# Mutations in a minibinder against the transcription factor Pcc1

Target, Pcc1 from Saccharomycetales: MSLDYKLELRVPFETARQAEIAYNSLIPDPVLKGNEININYSVDNNELVANFAGVSDKMIRVAISNTIDNIKVIIETMDAFDGKKDQTWSVEAKE

Starting binder, 92 residues: HMEEEIEIEEEDNRIRIRRIPKKDDDILDIFEEAGIDENGNPYLILEIKRERLKDGKWQKLLFMMRVNGFPKEEIEKLRKLALKFANFVLSR

The predicted pose of the binder on its target:
């Protein structure tokens, strides 16, 4: 097993709570090809940390692109709940 | 077609790219450090900072990459992904 290609990504959030929420959203869907790619998520204060290890450079690039897309969705979801659209959500839950 | 001023500074093994906006956009500072680590592997560290002109908040994205045999063209693709993400963050 040769996971020689490594990359670390750090994404700052406004609060440590937000980083924890992002972390918890990412860990339920770990690696589909554990022999060829390994992704470890962690939280460092208000930063989400992702460490990638893989068998090839292309494998890492695909994995980080997917992780970045997931993080974008998480950020957009946080914006929706962080008071920008909360009023509509709470009022119209059962209409 | 974006109207902005770009400054590039090189210092030691680091490159700073500063995007200066024409209006109420944020200032984007991109700091790149590339080289060969102690094990002979190419690495890239990318730090992206944003100063929001309205509230002065700073945001940082750090790419840290230590690879064995990673080609320069793949490093360039990773840099592009990081910049696309930075633009997403800036648009908020």
């Amino acid at each position: 097993m040769s996971l020689d290609y490594k990359l670390e990504l750090r994404v700052p959030f406004e609060t440590a709570r937000q980083a924890e929420i992002a972390y918890n959203s990412l860990i339920p869907d770990p690696v589909l090809k554990g022999n060829e790619i390994n992704i470890n998520y962690s939280v460092d204060n208000n930063e989400l940390v992702a460490n990638f290890a893989g068998v090839s450079d292309k494998m890492i690039r695909v994995a980080i692109s997917n992780t970045i897309d997931n993080i974008k969705v998480i950020i957009e979801t946080m914006d929706a709940f962080d008071g920008k659209k909360d009023q509509t959500w709470s009022v119209e839950a059962k209409e | 077609h974006m109207e902005e001023e770009i400054e590039i500074e090189e210092e030691d093994n680091r490159i700073r790219i500063r995007r200066i906006p024409k209006k109420d956009d944020d200032i984007l500072d991109i700091f790149e450090e590339a080289g060969i680590d102690e094990n002979g592997n190419p690495y890239l560290i990318l730090e992206i900072k944003r100063e929001r002109l309205k509230d002065g908040k700073w945001q940082k994205l750090l790419f840290m990459m230590r690879v064995n045999g990673f080609p320069k063209e793949e490093i360039e693709k990773l840099r592009k992904l990081a910049l696309k993400f930075a633009n997403f963050v800036l648009s908020r």

The site on Pcc1 combines strand residues, including Leu7, Glu8, Leu9 and Val11, with a helical face running from Asp57 to Asp79. The binder meets it with its fifth strand, the following loop and its helix.

All structures and binding changes described here are computed, not measured in the laboratory. Each trial is compared with the baseline, the best design so far, and mutations are carried forward only where stated.

## Trial 1: Leu81Lys

Introduced into the binder, Leu81Lys compromises the predicted affinity. Leu81, on the binder's helix, packs against target Ser65 and Ile68, whereas the variant has no reliable pose. A charged group probably suits this largely nonpolar contact poorly.

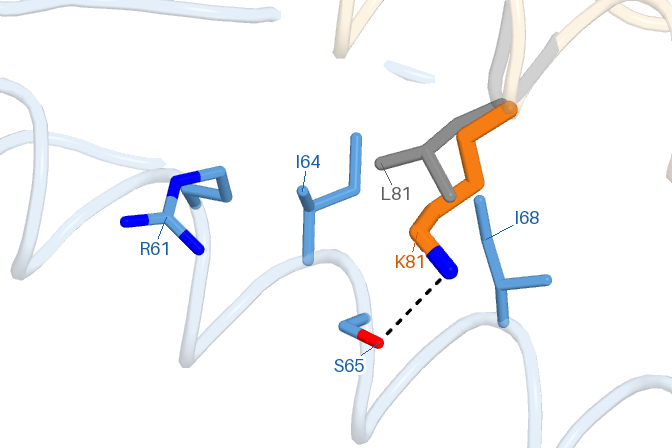
Leu81Lys near target Arg61, Ile64, Ser65 and Ile68, with the old side chain gray, the new one orange and target residues blue. The close-ups each come from a single predicted structure, whose polar contacts are dashed; only those that persist from model to model count as bonds in the text.

## Trial 2: His1Asn and Met64Glu

Judged against the baseline, this pair confers diminished predicted binding. The binder's first residue makes no lasting contact in either form. Its strand residue Met64 packs on target Glu8, and glutamate puts a like charge there. Repulsion is plausible, although neither mutation is tested alone.

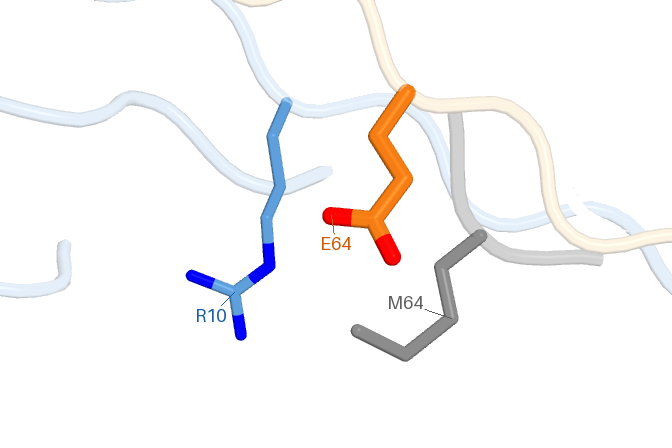
Met64Glu near target Arg10, with the old binder superposed on the new pose.

## Trial 3: Met2Glu

After Met2Glu, the binder likely binds as before. Neither side chain at this position near its N-terminus keeps contact with Pcc1.

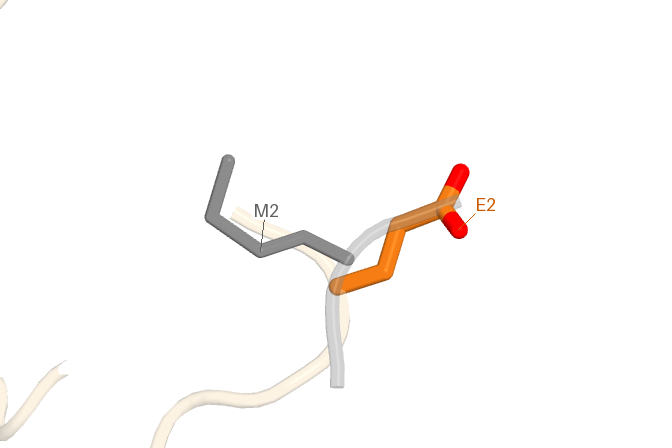
Met2Glu, with no target residue close enough to draw.

## Trial 4: Glu74Asp and Phe88Leu

Together, these mutations give a severely compromised predicted affinity. On the binder's helix, Glu74 forms a salt bridge with target Arg61 while lying against the like-charged Asp57, and Phe88 packs on target Lys72, Ile75 and Glu76. The variant cannot be placed with confidence. Either shortened side chain might fail to reach its partners.

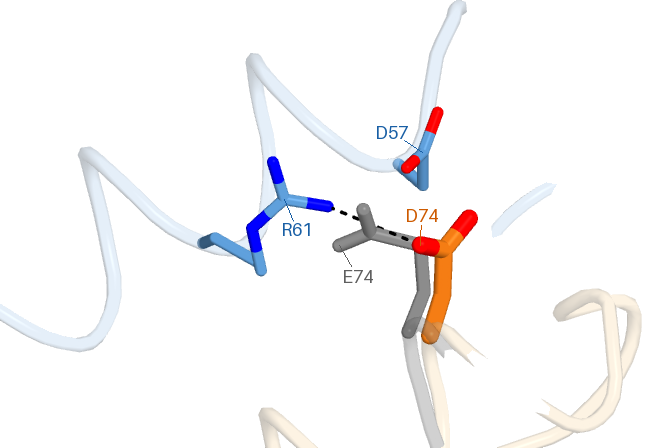
Glu74Asp near target Asp57 and Arg61.

## Trial 5: Leu81Ala

Relative to the baseline, Leu81Ala greatly diminishes modelled binding. Alanine lacks most of the side chain that meets target Ser65 and Ile68, and no dependable pose emerges. With the lysine result, this suggests that the position needs both bulk and nonpolar character.

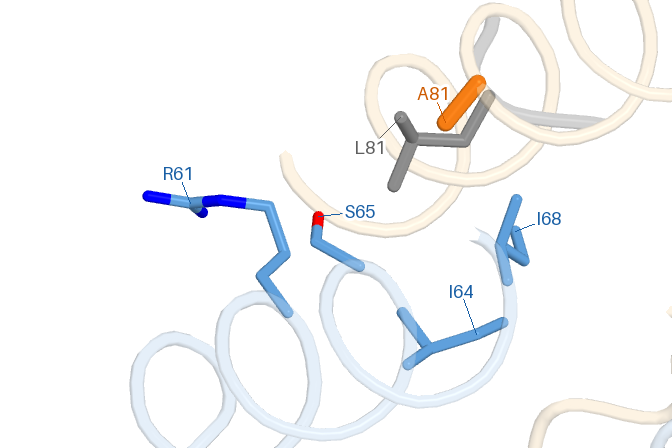
Leu81Ala near target Arg61, Ile64, Ser65 and Ile68.

## Trial 6: Lys57Leu and Val67Asp

After these two strand mutations, the binder likely binds far more loosely. Its Lys57 has no persistent target contact, and its Val67 only grazes target Lys6, so the contacts do not explain why the pose becomes uncertain. Aspartate generally favors strands less than valine does, which may contribute.

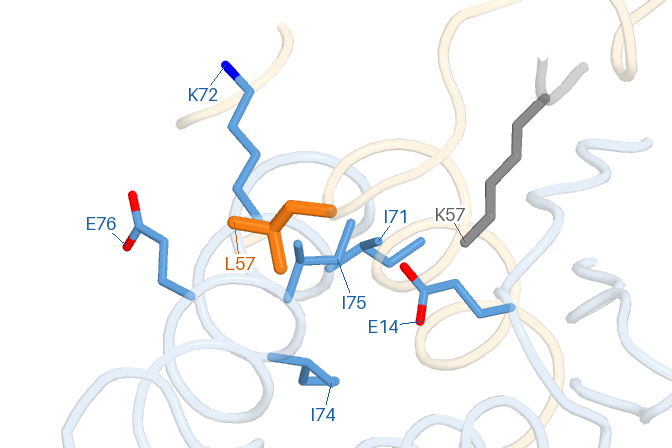
Lys57Leu superposed on the earlier pose, with target residues including Glu14, Lys72 and Ile75.

## Trial 7: Arg92Lys

Introduced at the binder's C-terminus, Arg92Lys conserves the predicted affinity. Arginine packs on target Ile75 and forms a salt bridge with Asp79, while lysine only brushes these residues and Glu76. The salt bridge therefore appears dispensable, at least while a positive charge remains.

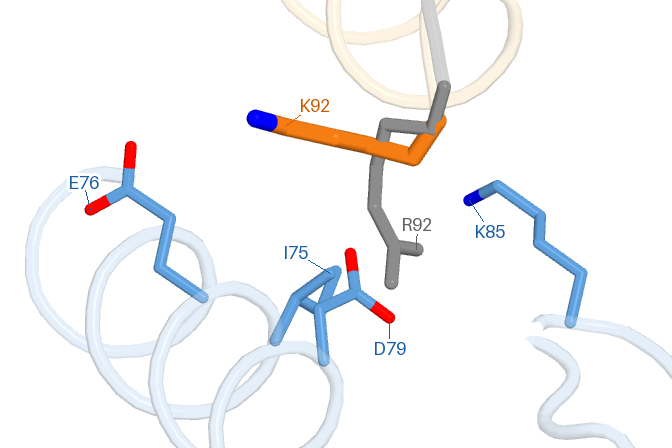
Arg92Lys near target Ile75, Glu76, Asp79 and Lys85.

## Trial 8: Phe70Arg and Leu78Trp

Against the baseline, this pair confers sharply diminished predicted binding. The binder's loop residue Phe70 rests on target Tyr5, Asp57 and Ile60, and its helix residue Leu78 on target Leu7 and Arg61. The variant has no reliable pose. Charge at the first position or crowding at the second could be responsible.

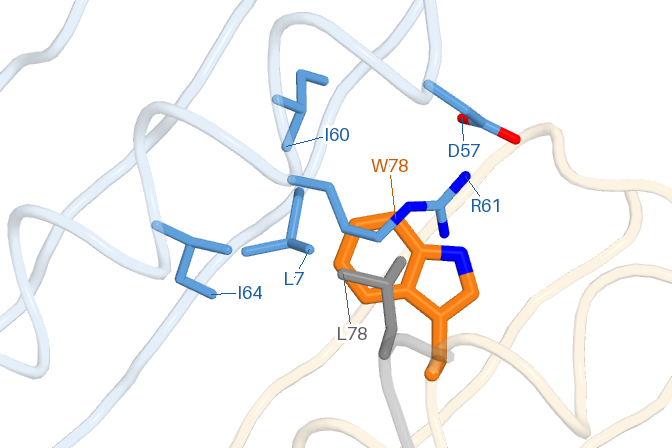
Leu78Trp near target Leu7, Asp57, Ile60, Arg61 and Ile64.

## Trial 9: Phe85Tyr

With Phe85Tyr in its helix, the binder likely binds as before. Tyrosine keeps the phenylalanine's contacts with target Val11, Ile68, Ile71 and Lys72, and adds Ile75. This patch seems to accept a hydroxyl on the ring without rewarding it.

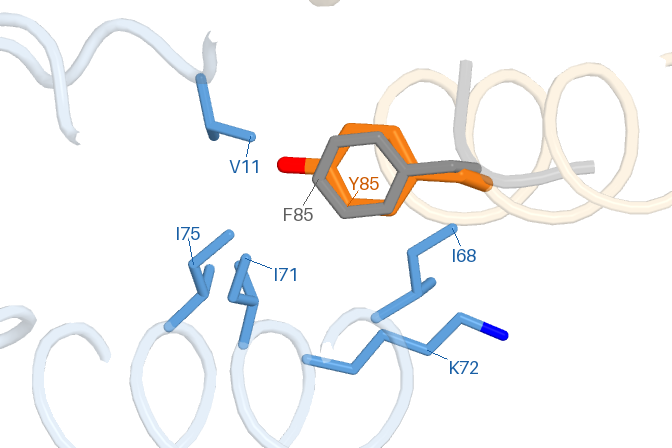
Phe85Tyr near target Val11, Ile68, Ile71, Lys72 and Ile75.

## Trial 10: Phe88Gly

Introduced alone, Phe88Gly severely compromises the computed affinity. The ring that covers target Lys72, Ile75 and Glu76 is gone, and the pose is no longer dependable. Lost packing is a likely cause, and glycine may also destabilize the binder's helix.

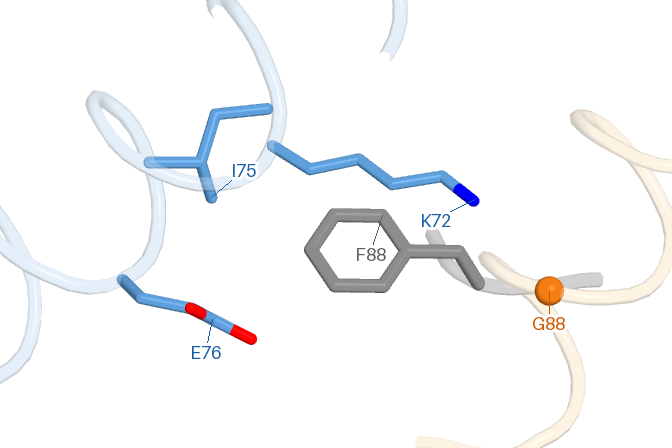
Phe88Gly superposed on the earlier pose, near target Lys72, Ile75 and Glu76.

## Trial 11: Phe63Asp and Phe85Leu

Judged against the baseline, these mutations greatly diminish predicted binding. The binder's Phe63 packs from its strand onto target Leu9 and Ile64, while its Phe85 covers the patch around target Val11 and Ile71. The variant cannot be placed confidently. A carboxylate among nonpolar residues is probably costly, but the smaller leucine may share responsibility.

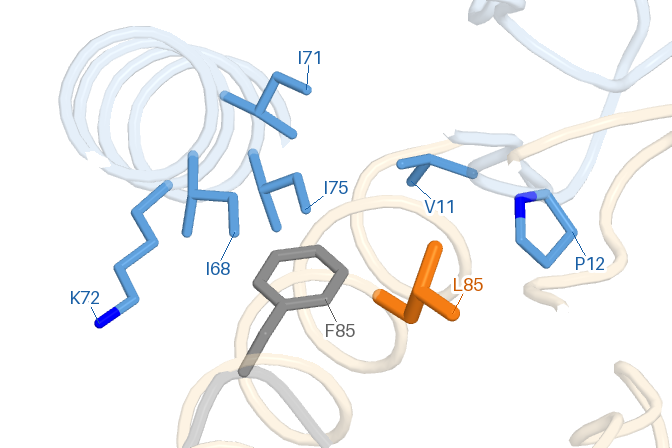
Phe85Leu superposed on the earlier pose, with target residues including Val11, Ile68 and Ile71.

## Trial 12: Met64Ile

After Met64Ile, the binder likely binds much as before. Instead of packing on target Glu8, the residue packs on target Arg10 and forms a backbone hydrogen bond with it. Binder Met65 also gains contact with target Ile64. The changes appear to balance.

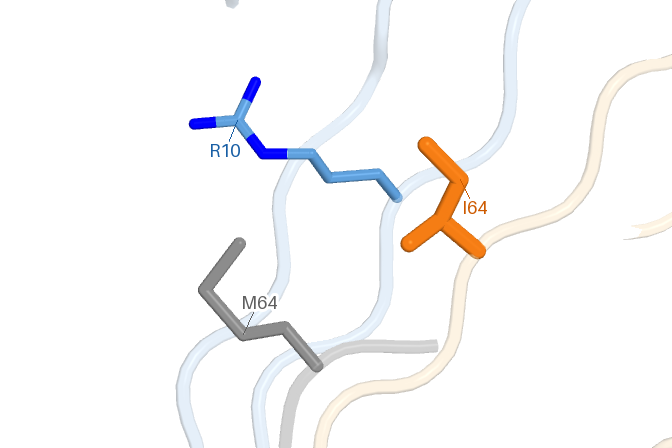
Met64Ile near target Arg10, with the old binder superposed on the new pose.

## Trial 13: Phe63Met

Introduced into the binder, Phe63Met improves the predicted affinity. Methionine keeps the contact with target Leu9 and exchanges target Ile64 for Ile68, while binder Met65 moves from target Leu7 to Ile64. A flexible nonpolar chain may let the strand settle more favorably. This variant becomes the baseline.

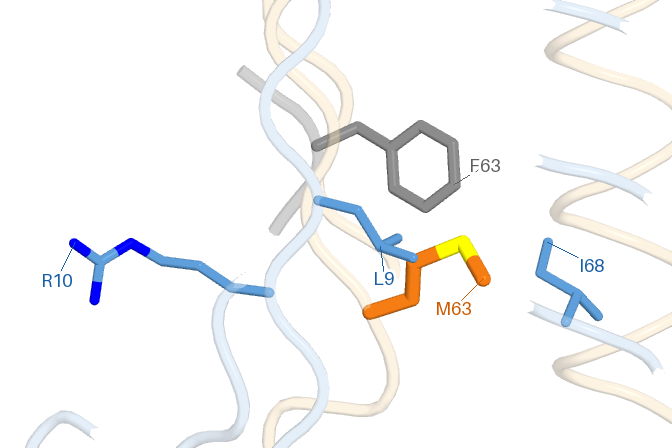
Phe63Met near target Leu9, Arg10 and Ile68, with the old binder superposed on the new pose.

## Trial 14: Trp58Arg and Met63Phe

Compared with the new baseline, this pair confers greatly improved predicted binding. The binder's strand position 58 makes no lasting target contact with either side chain. Its restored Phe63 packs on target Leu9 and Pro12, where methionine meets Leu9 and Ile68.

Binder Lys54 gains a salt bridge with target Glu14, and binder Leu62 and Met64 gain packing on target Glu47 and Glu8, respectively. Binder Met65, Glu74 and Leu81 lose packing on target Ile64, Arg61 and Ser65, respectively.

Because Met63Phe restores the original residue, comparison with the starting binder isolates Trp58Arg as the source of the gain. Its effect seems indirect, perhaps through the strand's position or added positive charge. The variant is carried forward as the baseline.

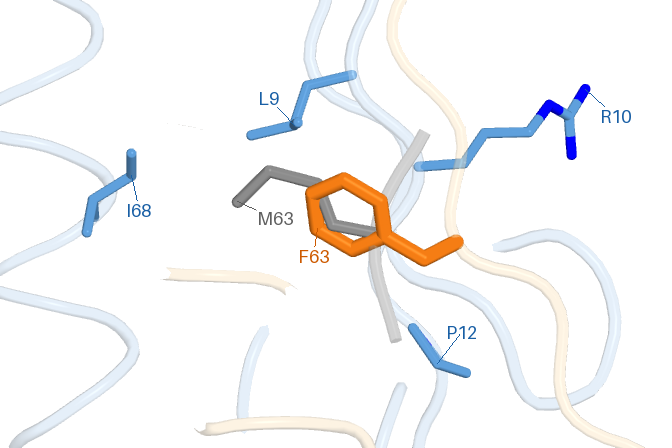
Met63Phe near target Leu9, Arg10, Pro12 and Ile68.

## Trial 15: Leu61Ile

After Leu61Ile, the binder likely binds far more loosely. Leucine on its strand packs against target Pro12, whereas isoleucine holds no steady contact. The two are isomers, so shape probably matters: branching nearer the backbone may prevent this fit.

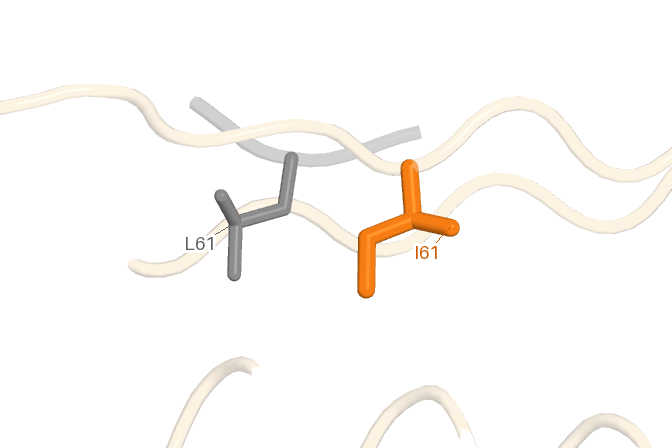
Leu61Ile with the old binder superposed on the new pose and no target residue close enough to draw.

## Trial 16: Lys77Trp

Introduced into the binder's helix, Lys77Trp conserves the predicted affinity. Tryptophan still packs on target Arg61 and removes a like-charge pairing, but binder Leu78 loses its contact with that arginine. The effects may cancel.

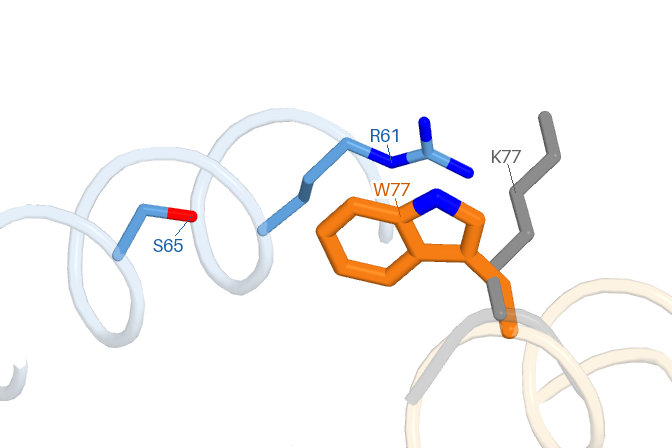
Lys77Trp near target Arg61 and Ser65.

## Trial 17: Leu44Phe and Leu62Phe

Against the baseline, these strand mutations confer little change in modelled binding. Binder position 44 remains without steady contact, while Phe62 retains target Glu47 and adds Arg10. Binder Phe85 gains target Leu9, and binder Leu78 loses target Arg61. The extra packing brings no evident net benefit.

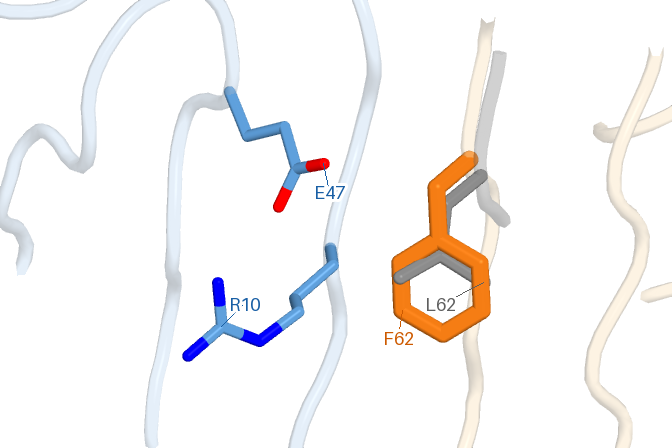
Leu62Phe near target Arg10 and Glu47.

## Trial 18: Gln59Phe

After Gln59Phe, the binder likely binds much more loosely. Glutamine on its strand only skims target Glu14, and phenylalanine makes no lasting contact. The pose shifts: binder Lys54, Leu62 and Phe63 lose target Glu14, Glu47 and Pro12, respectively, although binder Leu81 regains target Ser65. A bulky nonpolar ring may be incompatible with the arrangement beside this acidic loop residue.

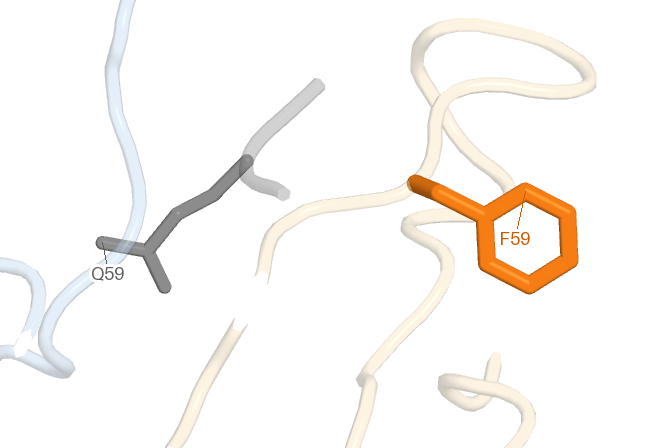
Gln59Phe with the old binder superposed on the new pose and no target residue close enough to draw.

## Final design

The best design comes from trial 14: HMEEEIEIEEEDNRIRIRRIPKKDDDILDIFEEAGIDENGNPYLILEIKRERLKDGKRQKLLFMMRVNGFPKEEIEKLRKLALKFANFVLSR

It differs from the start only by Trp58Arg and is predicted to bind far better. In its confidently modelled interface, binder Met64 and Arg66 form backbone hydrogen bonds with target Arg10 and Glu8, respectively.

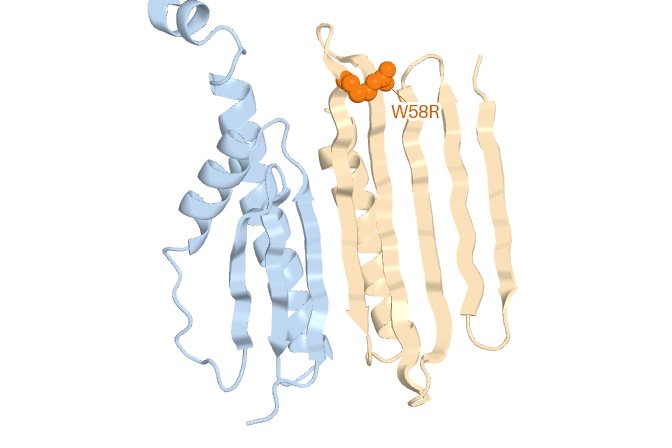
The final complex, with the target pale blue, the binder pale orange and the side chain that differs from the start shown as orange spheres.

## What Pcc1 wants from a binder

The predictions favor a strand paired with the target's strand, beside a helix bearing substantial nonpolar side chains. On the binder's helix, these are leucine at 81 against target Ile68, phenylalanine or tyrosine at 85 against target Val11 and Ile71, and phenylalanine at 88 against target Ile75. Its strand favors leucine at 61 against target Pro12 and a nonpolar residue at 63 against target Leu9. Arginine is preferred to tryptophan at binder position 58, despite making no steady contact.

Binder Val67, Phe70, Glu74 and Leu78 seem worth keeping, although they are changed only in pairs. Binder positions 2, 62, 77 and 92 tolerate the substitutions tried, and 64 accepts isoleucine. The predictions disfavor lysine or alanine at binder position 81, glycine at 88, isoleucine at 61 and phenylalanine at 59. With less certainty, they also argue against acidic side chains at 63 and 64, facing target Leu9 and Glu8.